Nanobody design against ribosomal protein L18e

The target is archaeal 50S ribosomal protein L18e: MYGTSNVNLRILIASLKKKSNFWKKVSELLSVPARKRITVNLGKLNDYKDGDIVVIPGKLVAGGQLDKKLTISCWRFSEAVLTKIKNSGSKVVSLHDLAMKDSNGNTLRLVA

The starting nanobody, numbered sequentially along its chain: EVQLVESGGGLVQAGGSLRLSCVASGIDASLDLMAWYRQPPGNERDWVATIVFDNTQYADSVKGRFTVSRDNAKNTLYLQMNSLEPEDTATYYCWDKDNGIWGQGTLVTVSS

Predicted structure:
């Protein structure tokens, strides 16, 4: 069963499939080939509110600036975006850790 | 089912301090994904602070004056509020992001 060649991504996808509909959707969006996986510019995250936890089923890149205080979870960050996130006062958490604690995803924001 | 009860509100003079408590009860209560919000009179709820695992974030209006913490042994989330100003007057709510549950709120009034 191949949606990707990355072993760590396959393990993550398999673990998310066993969870709520929110996490099943995240796993589906991650299962596509890498060239079809979403890429989100940092500036897009200003559409959310301070205090939101946002989940990106793909890559976050450094386009734009972030003026919001968010908790951000995604599969991959560019190095440039990590610097911008640190400077903005937003925080990052892993998809795995977040899914382990919030199995329902009811208050999480899916960015797609 | 999880229940949240805030306490510690009251009348305080500008420059003073208060510590709010939010006690979580119920089966599977957890303090890993929590937030504080406040609702000033006649206004909507505003985000104050978030604690997600070991990460804390604060609204710019309270940063440096307010500190969120928790005591997992007592299932209690705290908000230490220092250098209070009249604009901090609001009903303060804790929010359990995992379960989607709000507390009943505790009123803080800051007089000049």
């Amino acid at each position: 069963m191949y949606g990707t060649s990355n072993v760590n991504l396959r393990i993550l996808i398999a673990s998310l499939k066993k969870k709520s509909n929110f996490w099943k959707k995240v796993s589906e969006l991650l299962s596509v080939p890498a060239r079809k996986r979403i890429t989100v510019n940092l500036g897009k995250l200003n559409d959310y509110k301070d205090g939101d936890i946002v989940v990106i089923p793909g890559k976050l890149v450094a386009g734009g600036q972030l003026d919001k205080k968010l908790t951000i979870s995604c599969w991959r960050f560019s190095e440039a975006v990590l610097t911008k996130i640190k400077n903005s006062g937003s925080k990052v958490v892993s998809l795995h850790d977040l899914a382990m604690k919030d199995s329902n995803g009811n208050t999480l924001r899916l960015v797609a | 089912e999880v229940q949240l009860v805030e306490s510690g509100g009251g009348l305080v003079q500008a420059g003073g301090s208060l510590r709010l408590s939010c006690v979580a009860s119920g089966i599977d209560a957890s303090l890993d994904l929590m937030a504080w919000y406040r609702q000033p009179p006649g206004n909507e709820r505003d985000w104050v602070a978030t604690i997600v695992f070991d990460n804390t974030q604060y609204a710019d209006s309270v940063k440096g004056r307010f500190t969120v913490s928790r005591d997992n042994a007592k299932n209690t989330l705290y908000l230490q509020m220092n250098s209070l100003e009249p604009e901090d007057t609001a009903t303060y709510y804790c929010w359990d992001k995992d379960n989607g549950i709000w507390g009943q709120g505790t009123l803080v009034t800051v007089s000049s």

All structures and binding outcomes here are computed rather than measured.

Design 1 makes the swaps D32F/Q57H, and predicted affinity falls sharply. Originally, binder Asp32 in CDR1 forms a salt bridge with target Lys101, while Gln57 in CDR2 hydrogen-bonds to target Thr71 and the backbone of Leu70 and Gly89. Phenylalanine cannot pair charges, and histidine may not reach the same partners. No reliable pose emerges, so these explanations are inferences, and the starting nanobody remains the working design.

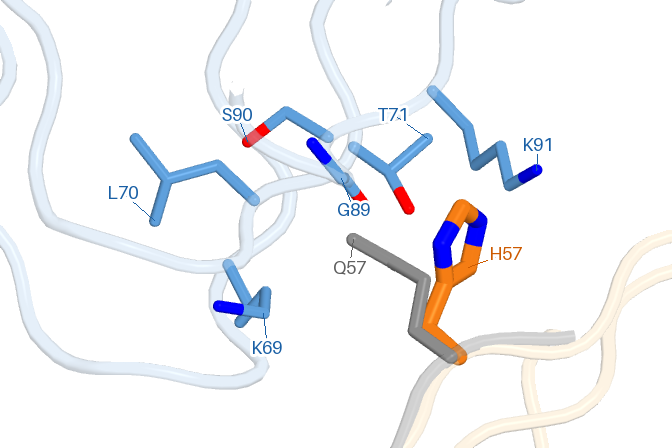
Q57H overlaid on the earlier pose near target Leu70, Thr71 and Gly89, with the old side chain gray, the new one orange and target residues blue. Here and below, any dashes link polar atoms that lie close in one sampled model; a bond that most other predictions lack is treated as absent in the text.

Design 2, L33G/V52P/N55D, is predicted to impair binding severely. Binder Leu33 normally rests against target Leu98 and Lys101, Val52 against Ile53, and Asn55 against Lys91. Glycine removes a greasy side chain and proline may distort CDR2, but the complex is too uncertain to assign blame.

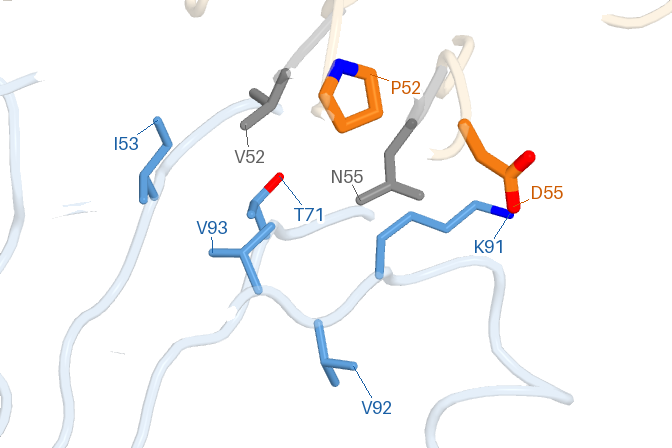
V52P/N55D overlaid on the earlier pose beside target Ile53 and Lys91.

Design 3 tries D32N/G100D and underperforms badly in silico, with no dependable pose. Binder Asn32 lacks the charge that paired with target Lys101, while CDR3 gains an acid where Gly100 only grazed target Thr107. Either could matter.

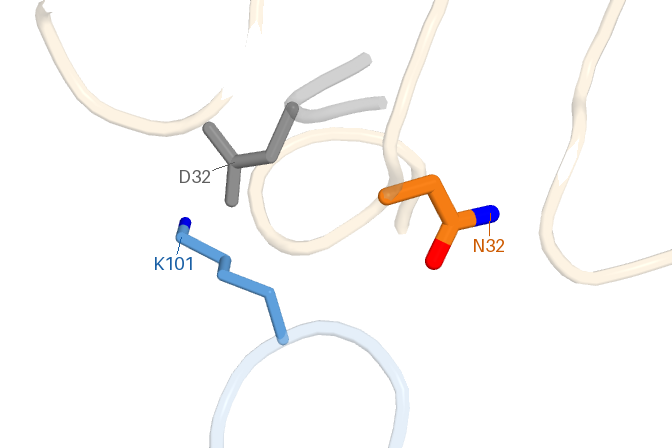
D32N beside target Lys101.

In design 4, F53D/N55Y is expected to hurt greatly. Binder Phe53 in CDR2 covers target Val93, Asp97, Leu98 and Lys101. Aspartate would give up that nonpolar coverage and approach a like charge, and tyrosine might crowd target Lys91. The model cannot place this variant convincingly.

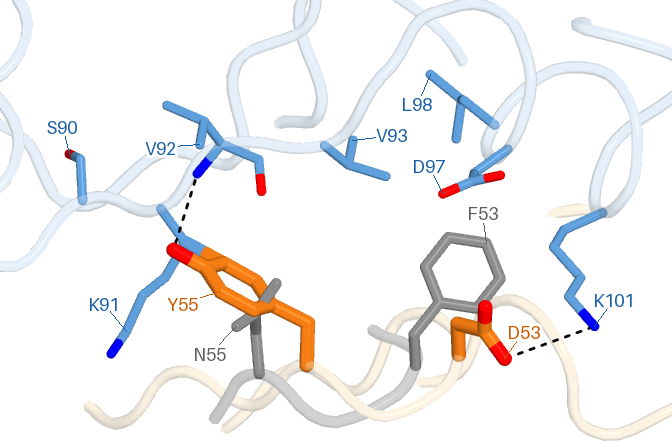
F53D/N55Y near target Lys91, Val93, Asp97, Leu98 and Lys101.

With F53K/Q57Y/W95D/D98N, design 5 shows a steep drop in predicted affinity and no settled pose. Charges replace two binder rings, Phe53 and CDR3's Trp95, which lies against target Thr107, and a bulky ring replaces Gln57. Neutralizing binder Asp98 should ease repulsion from target Asp102, but any benefit is hidden.

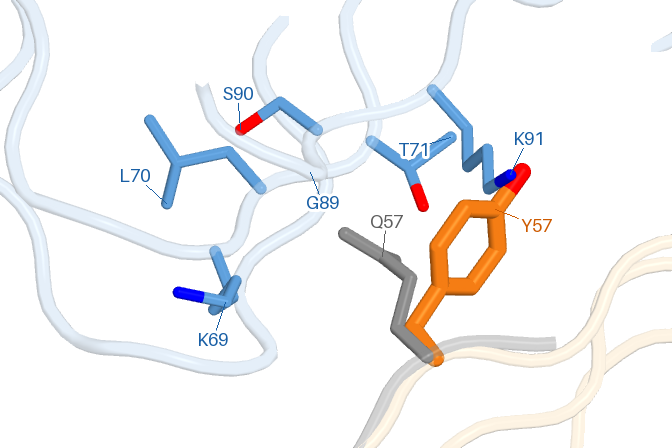
Q57Y overlaid on the earlier pose near target Leu70, Thr71 and Gly89.

Design 6 combines T50I/F53L/N55D/Y58I, all in CDR2, and strongly underperforms in silico. Binder Thr50 and Tyr58 only brushed target Gly51 and Lys69. Leucine keeps position 53 nonpolar, and Asp55 could in principle pair with target Lys91, yet no trustworthy complex forms. The old contacts do not identify the cause.

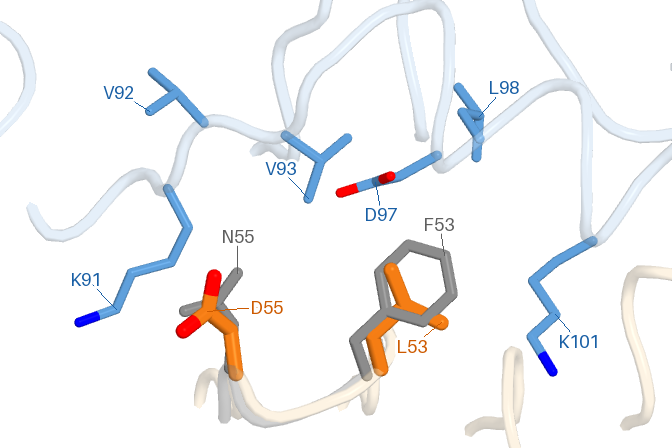
F53L/N55D overlaid on the earlier pose near target Lys91, Val93 and Leu98.

Design 7, D32E/L33N, is predicted to impair binding heavily, again leaving the pose unresolved. Glutamate preserves the binder's charge near target Lys101, so suspicion leans toward polar Asn33, a poor partner for target Leu98. The pair cannot be separated, however.

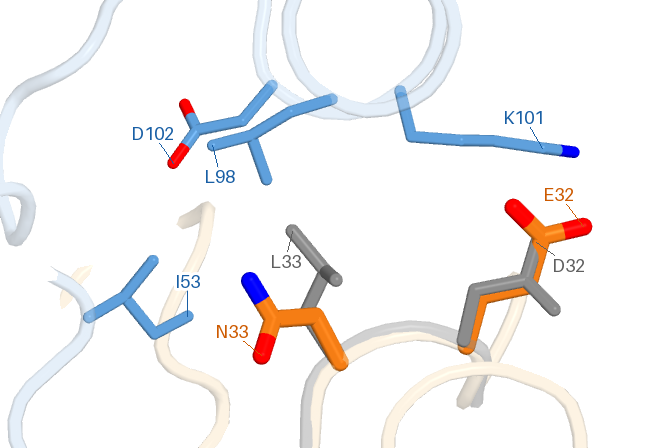
D32E/L33N overlaid on the earlier pose beside target Leu98 and Lys101.

For design 8, F53Y/Q57N/K97R, predicted affinity falls a long way. Binder Tyr53 hydrogen-bonds to the backbone of target Asp97 and Lys101 but leaves Val93, which binder Val52 picks up. The shorter Asn57 keeps its bond to target Leu70 but loses Thr71 and Gly89. In CDR3, Arg97 lacks lysine's bond to the target Gly51 backbone, though binder Thr50 gains one, and binder Asn55 slips off target Lys91. New hydrogen bonds evidently do not guarantee a better fit.

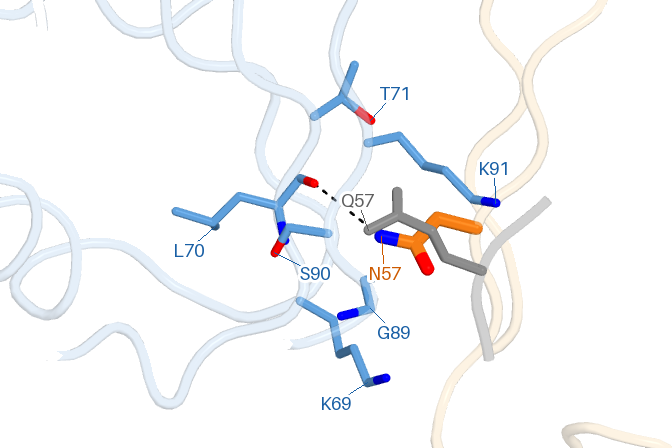
Q57N near target Leu70, Thr71 and Gly89.

Design 9 carries F53I/Y58R/G100Y and leaves predicted binding about unchanged. Binder Ile53 retains target Asp97 and Lys101 but loses Val93 and Leu98, Arg58 remains peripheral, and Tyr100 settles against target Thr107. Elsewhere, binder Leu33 and Gln57 gain packing while Lys97 loses its bond to target Gly51. Gains and losses may cancel, and the working design stands.

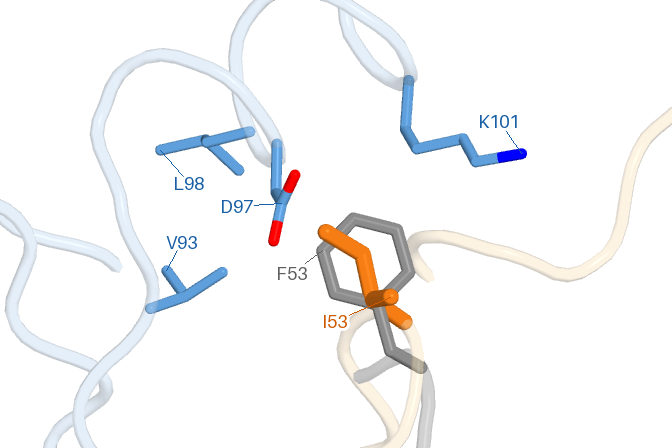
F53I beside target Val93, Asp97, Leu98 and Lys101.

Design 10, F53I/W95K/D98S/G100Y, is expected to hurt. Binder Ile53 again covers less than phenylalanine, and Tyr100 now hydrogen-bonds to the backbone of target Asn106 and Thr107. Ser98 makes only glancing contact, and Lys95 finds no lasting partner. Since design 9 tolerated F53I/G100Y, losing tryptophan's broad face on target Thr107 is a plausible cost, though positions 58 and 98 also differ.

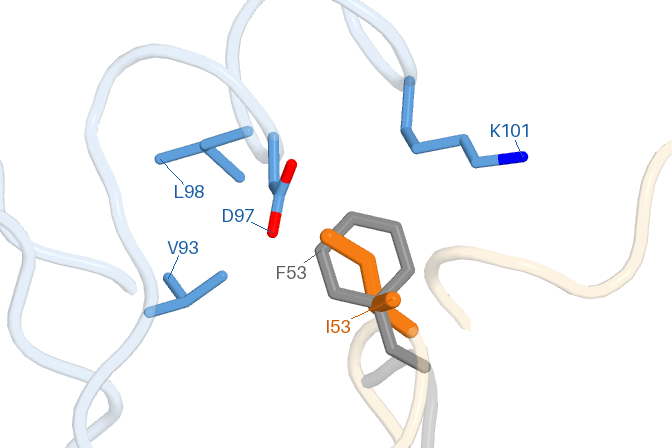
F53I with target Val93, Asp97, Leu98 and Lys101.

Design 11, L33M/Q57T, outperforms the working design by a wide margin in silico and replaces it. Flexible, nonpolar Met33 keeps contact with target Leu98. Binder Thr57 gives up glutamine's hydrogen bonds and nestles against target Ser90 and Lys91, while the backbone of binder Thr56 gains a hydrogen bond to Lys91. A compact residue may let CDR2 sit closer to this target strand, although Asn57 brought no such result and methionine may share the credit.

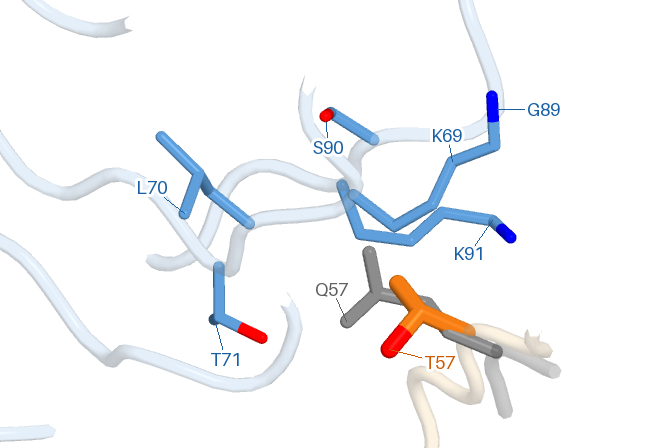
Q57T near target Thr71, Ser90 and Lys91.

In design 12, D32K/T50R/F53Y/D98Q is predicted to impair binding drastically, and no credible pose remains. In the working design, binder Asp32 and now Asp98 both form salt bridges with target Lys101. These swaps remove both acids, put a potentially repulsive lysine there, and bring a long arginine near target Gly51.

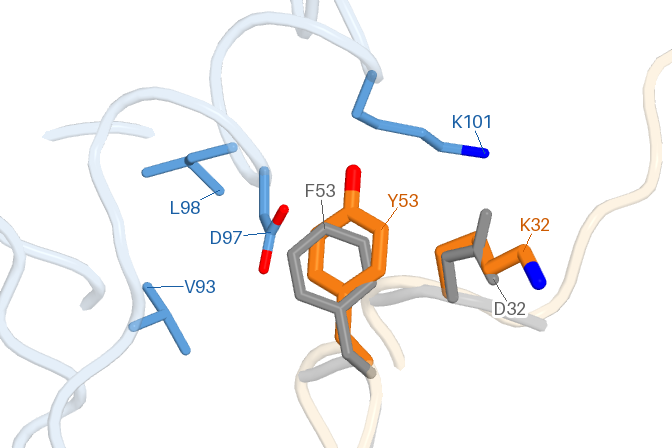
F53Y/D32K overlaid on the earlier pose near target Asp97, Leu98 and Lys101.

Design 13 introduces D32S/T56P/K97R/D98N, and predicted affinity falls. Binder Pro56 preserves the backbone bond to target Lys91, and Arg97 adds hydrogen bonds to the backbone of target Gly51 and Thr107. However, Ser32 and Asn98 hardly reach target Lys101. Losing both salt bridges with no packing in return probably outweighs the gains.

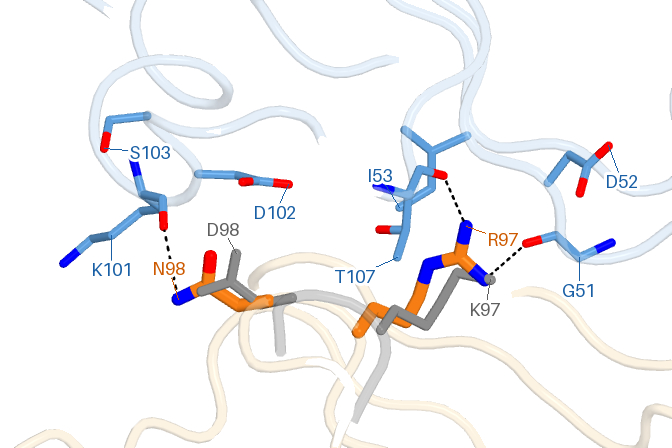
K97R/D98N near target Gly51, Lys101, Asp102 and Thr107.

Design 14, T50M/F53I/N55L/D98Q, underperforms in silico. Binder Met50 gains packing against target Gly51 and Ile53, Leu55 keeps asparagine's contacts, and Gln98 trades a salt bridge for a bond to the target Lys101 backbone. Meanwhile, binder Ile53 covers less of the target helix and Thr57 loses target Ser90 and Lys91, suggesting that CDR2 sits less well.

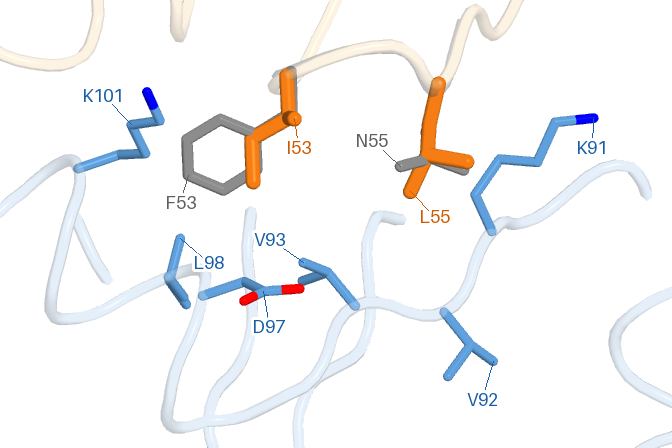
F53I/N55L near target Lys91, Val93, Asp97 and Leu98.

Design 15, T56V/K97I/D98L, is expected to help and becomes the working design. Binder Val56 loses the backbone bond to target Lys91. Ile97 still lies against target Ile53 and Thr107, without the backbone bond to the latter, and Leu98 replaces a salt bridge with packing against target Lys101. Lysine's long hydrocarbon stem can suit a nonpolar partner, which may explain a gain despite the lost polar bonds.

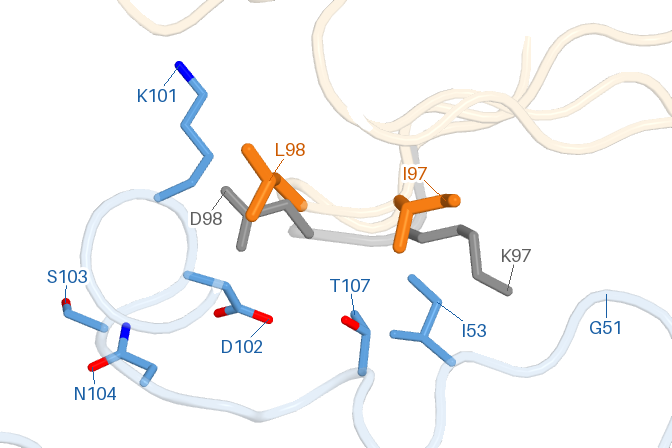
K97I/D98L near target Ile53, Lys101 and Thr107.

Design 16, D32E/N55A/I97R/N99H, is predicted to improve binding and is carried forward. Binder Arg97 keeps packing against target Ile53 and hydrogen-bonds to the backbone of Gly51 and Thr107. Binder Thr50 also bonds to Gly51, and Trp95 regains Thr107. Glu32 touches target Lys101 without a salt bridge as Met33 leaves it, Ala55 still meets target Lys91, and His99 has no stable partner. Arg97 and Glu32 also appeared in losing designs, so any benefit probably depends on their neighbors.

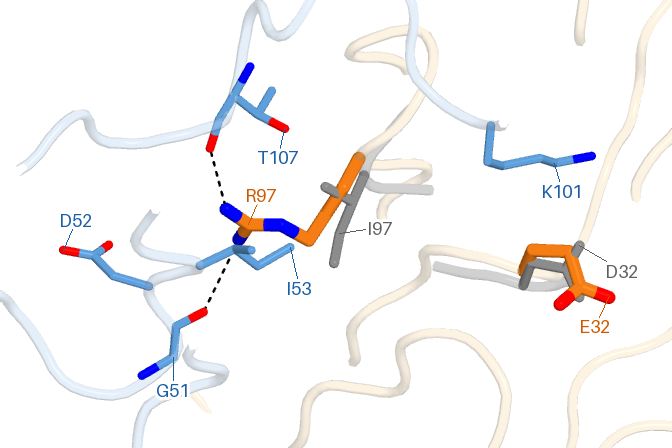
I97R/D32E near target Gly51, Ile53, Lys101 and Thr107.

Design 16 is the best overall, with a confidently modelled interface and predicted binding far better than the start: EVQLVESGGGLVQAGGSLRLSCVASGIDASLEMMAWYRQPPGNERDWVATIVFDAVTYADSVKGRFTVSRDNAKNTLYLQMNSLEPEDTATYYCWDRLHGIWGQGTLVTVSS

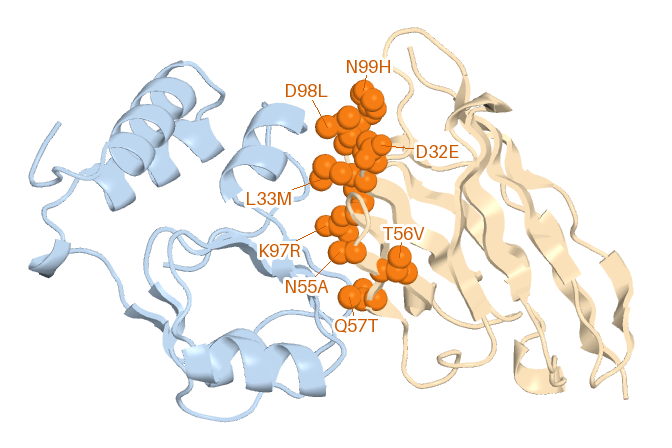
The final complex, with the target pale blue, the binder pale orange and side chains that differ from the start as orange spheres.

The predictions favor nonpolar coverage of the target helix bearing Leu98 and Lys101, supplied by binder Phe53, Met33 and Leu98, with Glu32 and a hydrogen bond from Ser30 also engaging Lys101. They favor small binder residues, Ala55 and Thr57, against target Ser90 and Lys91, and Val52 against target Ile53, Thr71 and Val93. Binder Trp95 covers target Thr107, while position 97 suits a side chain that packs against target Ile53, with arginine also reaching backbone groups. Framework Trp47 and Asp60, never varied, hold the target loops around Gly51 and Lys69.

The predictions disfavor designs with charges at binder positions 53 or 95, glycine or asparagine at 33, rings at 57, or both acids near target Lys101 removed without replacement packing. Because every swap came with others, these preferences describe combinations more securely than single residues.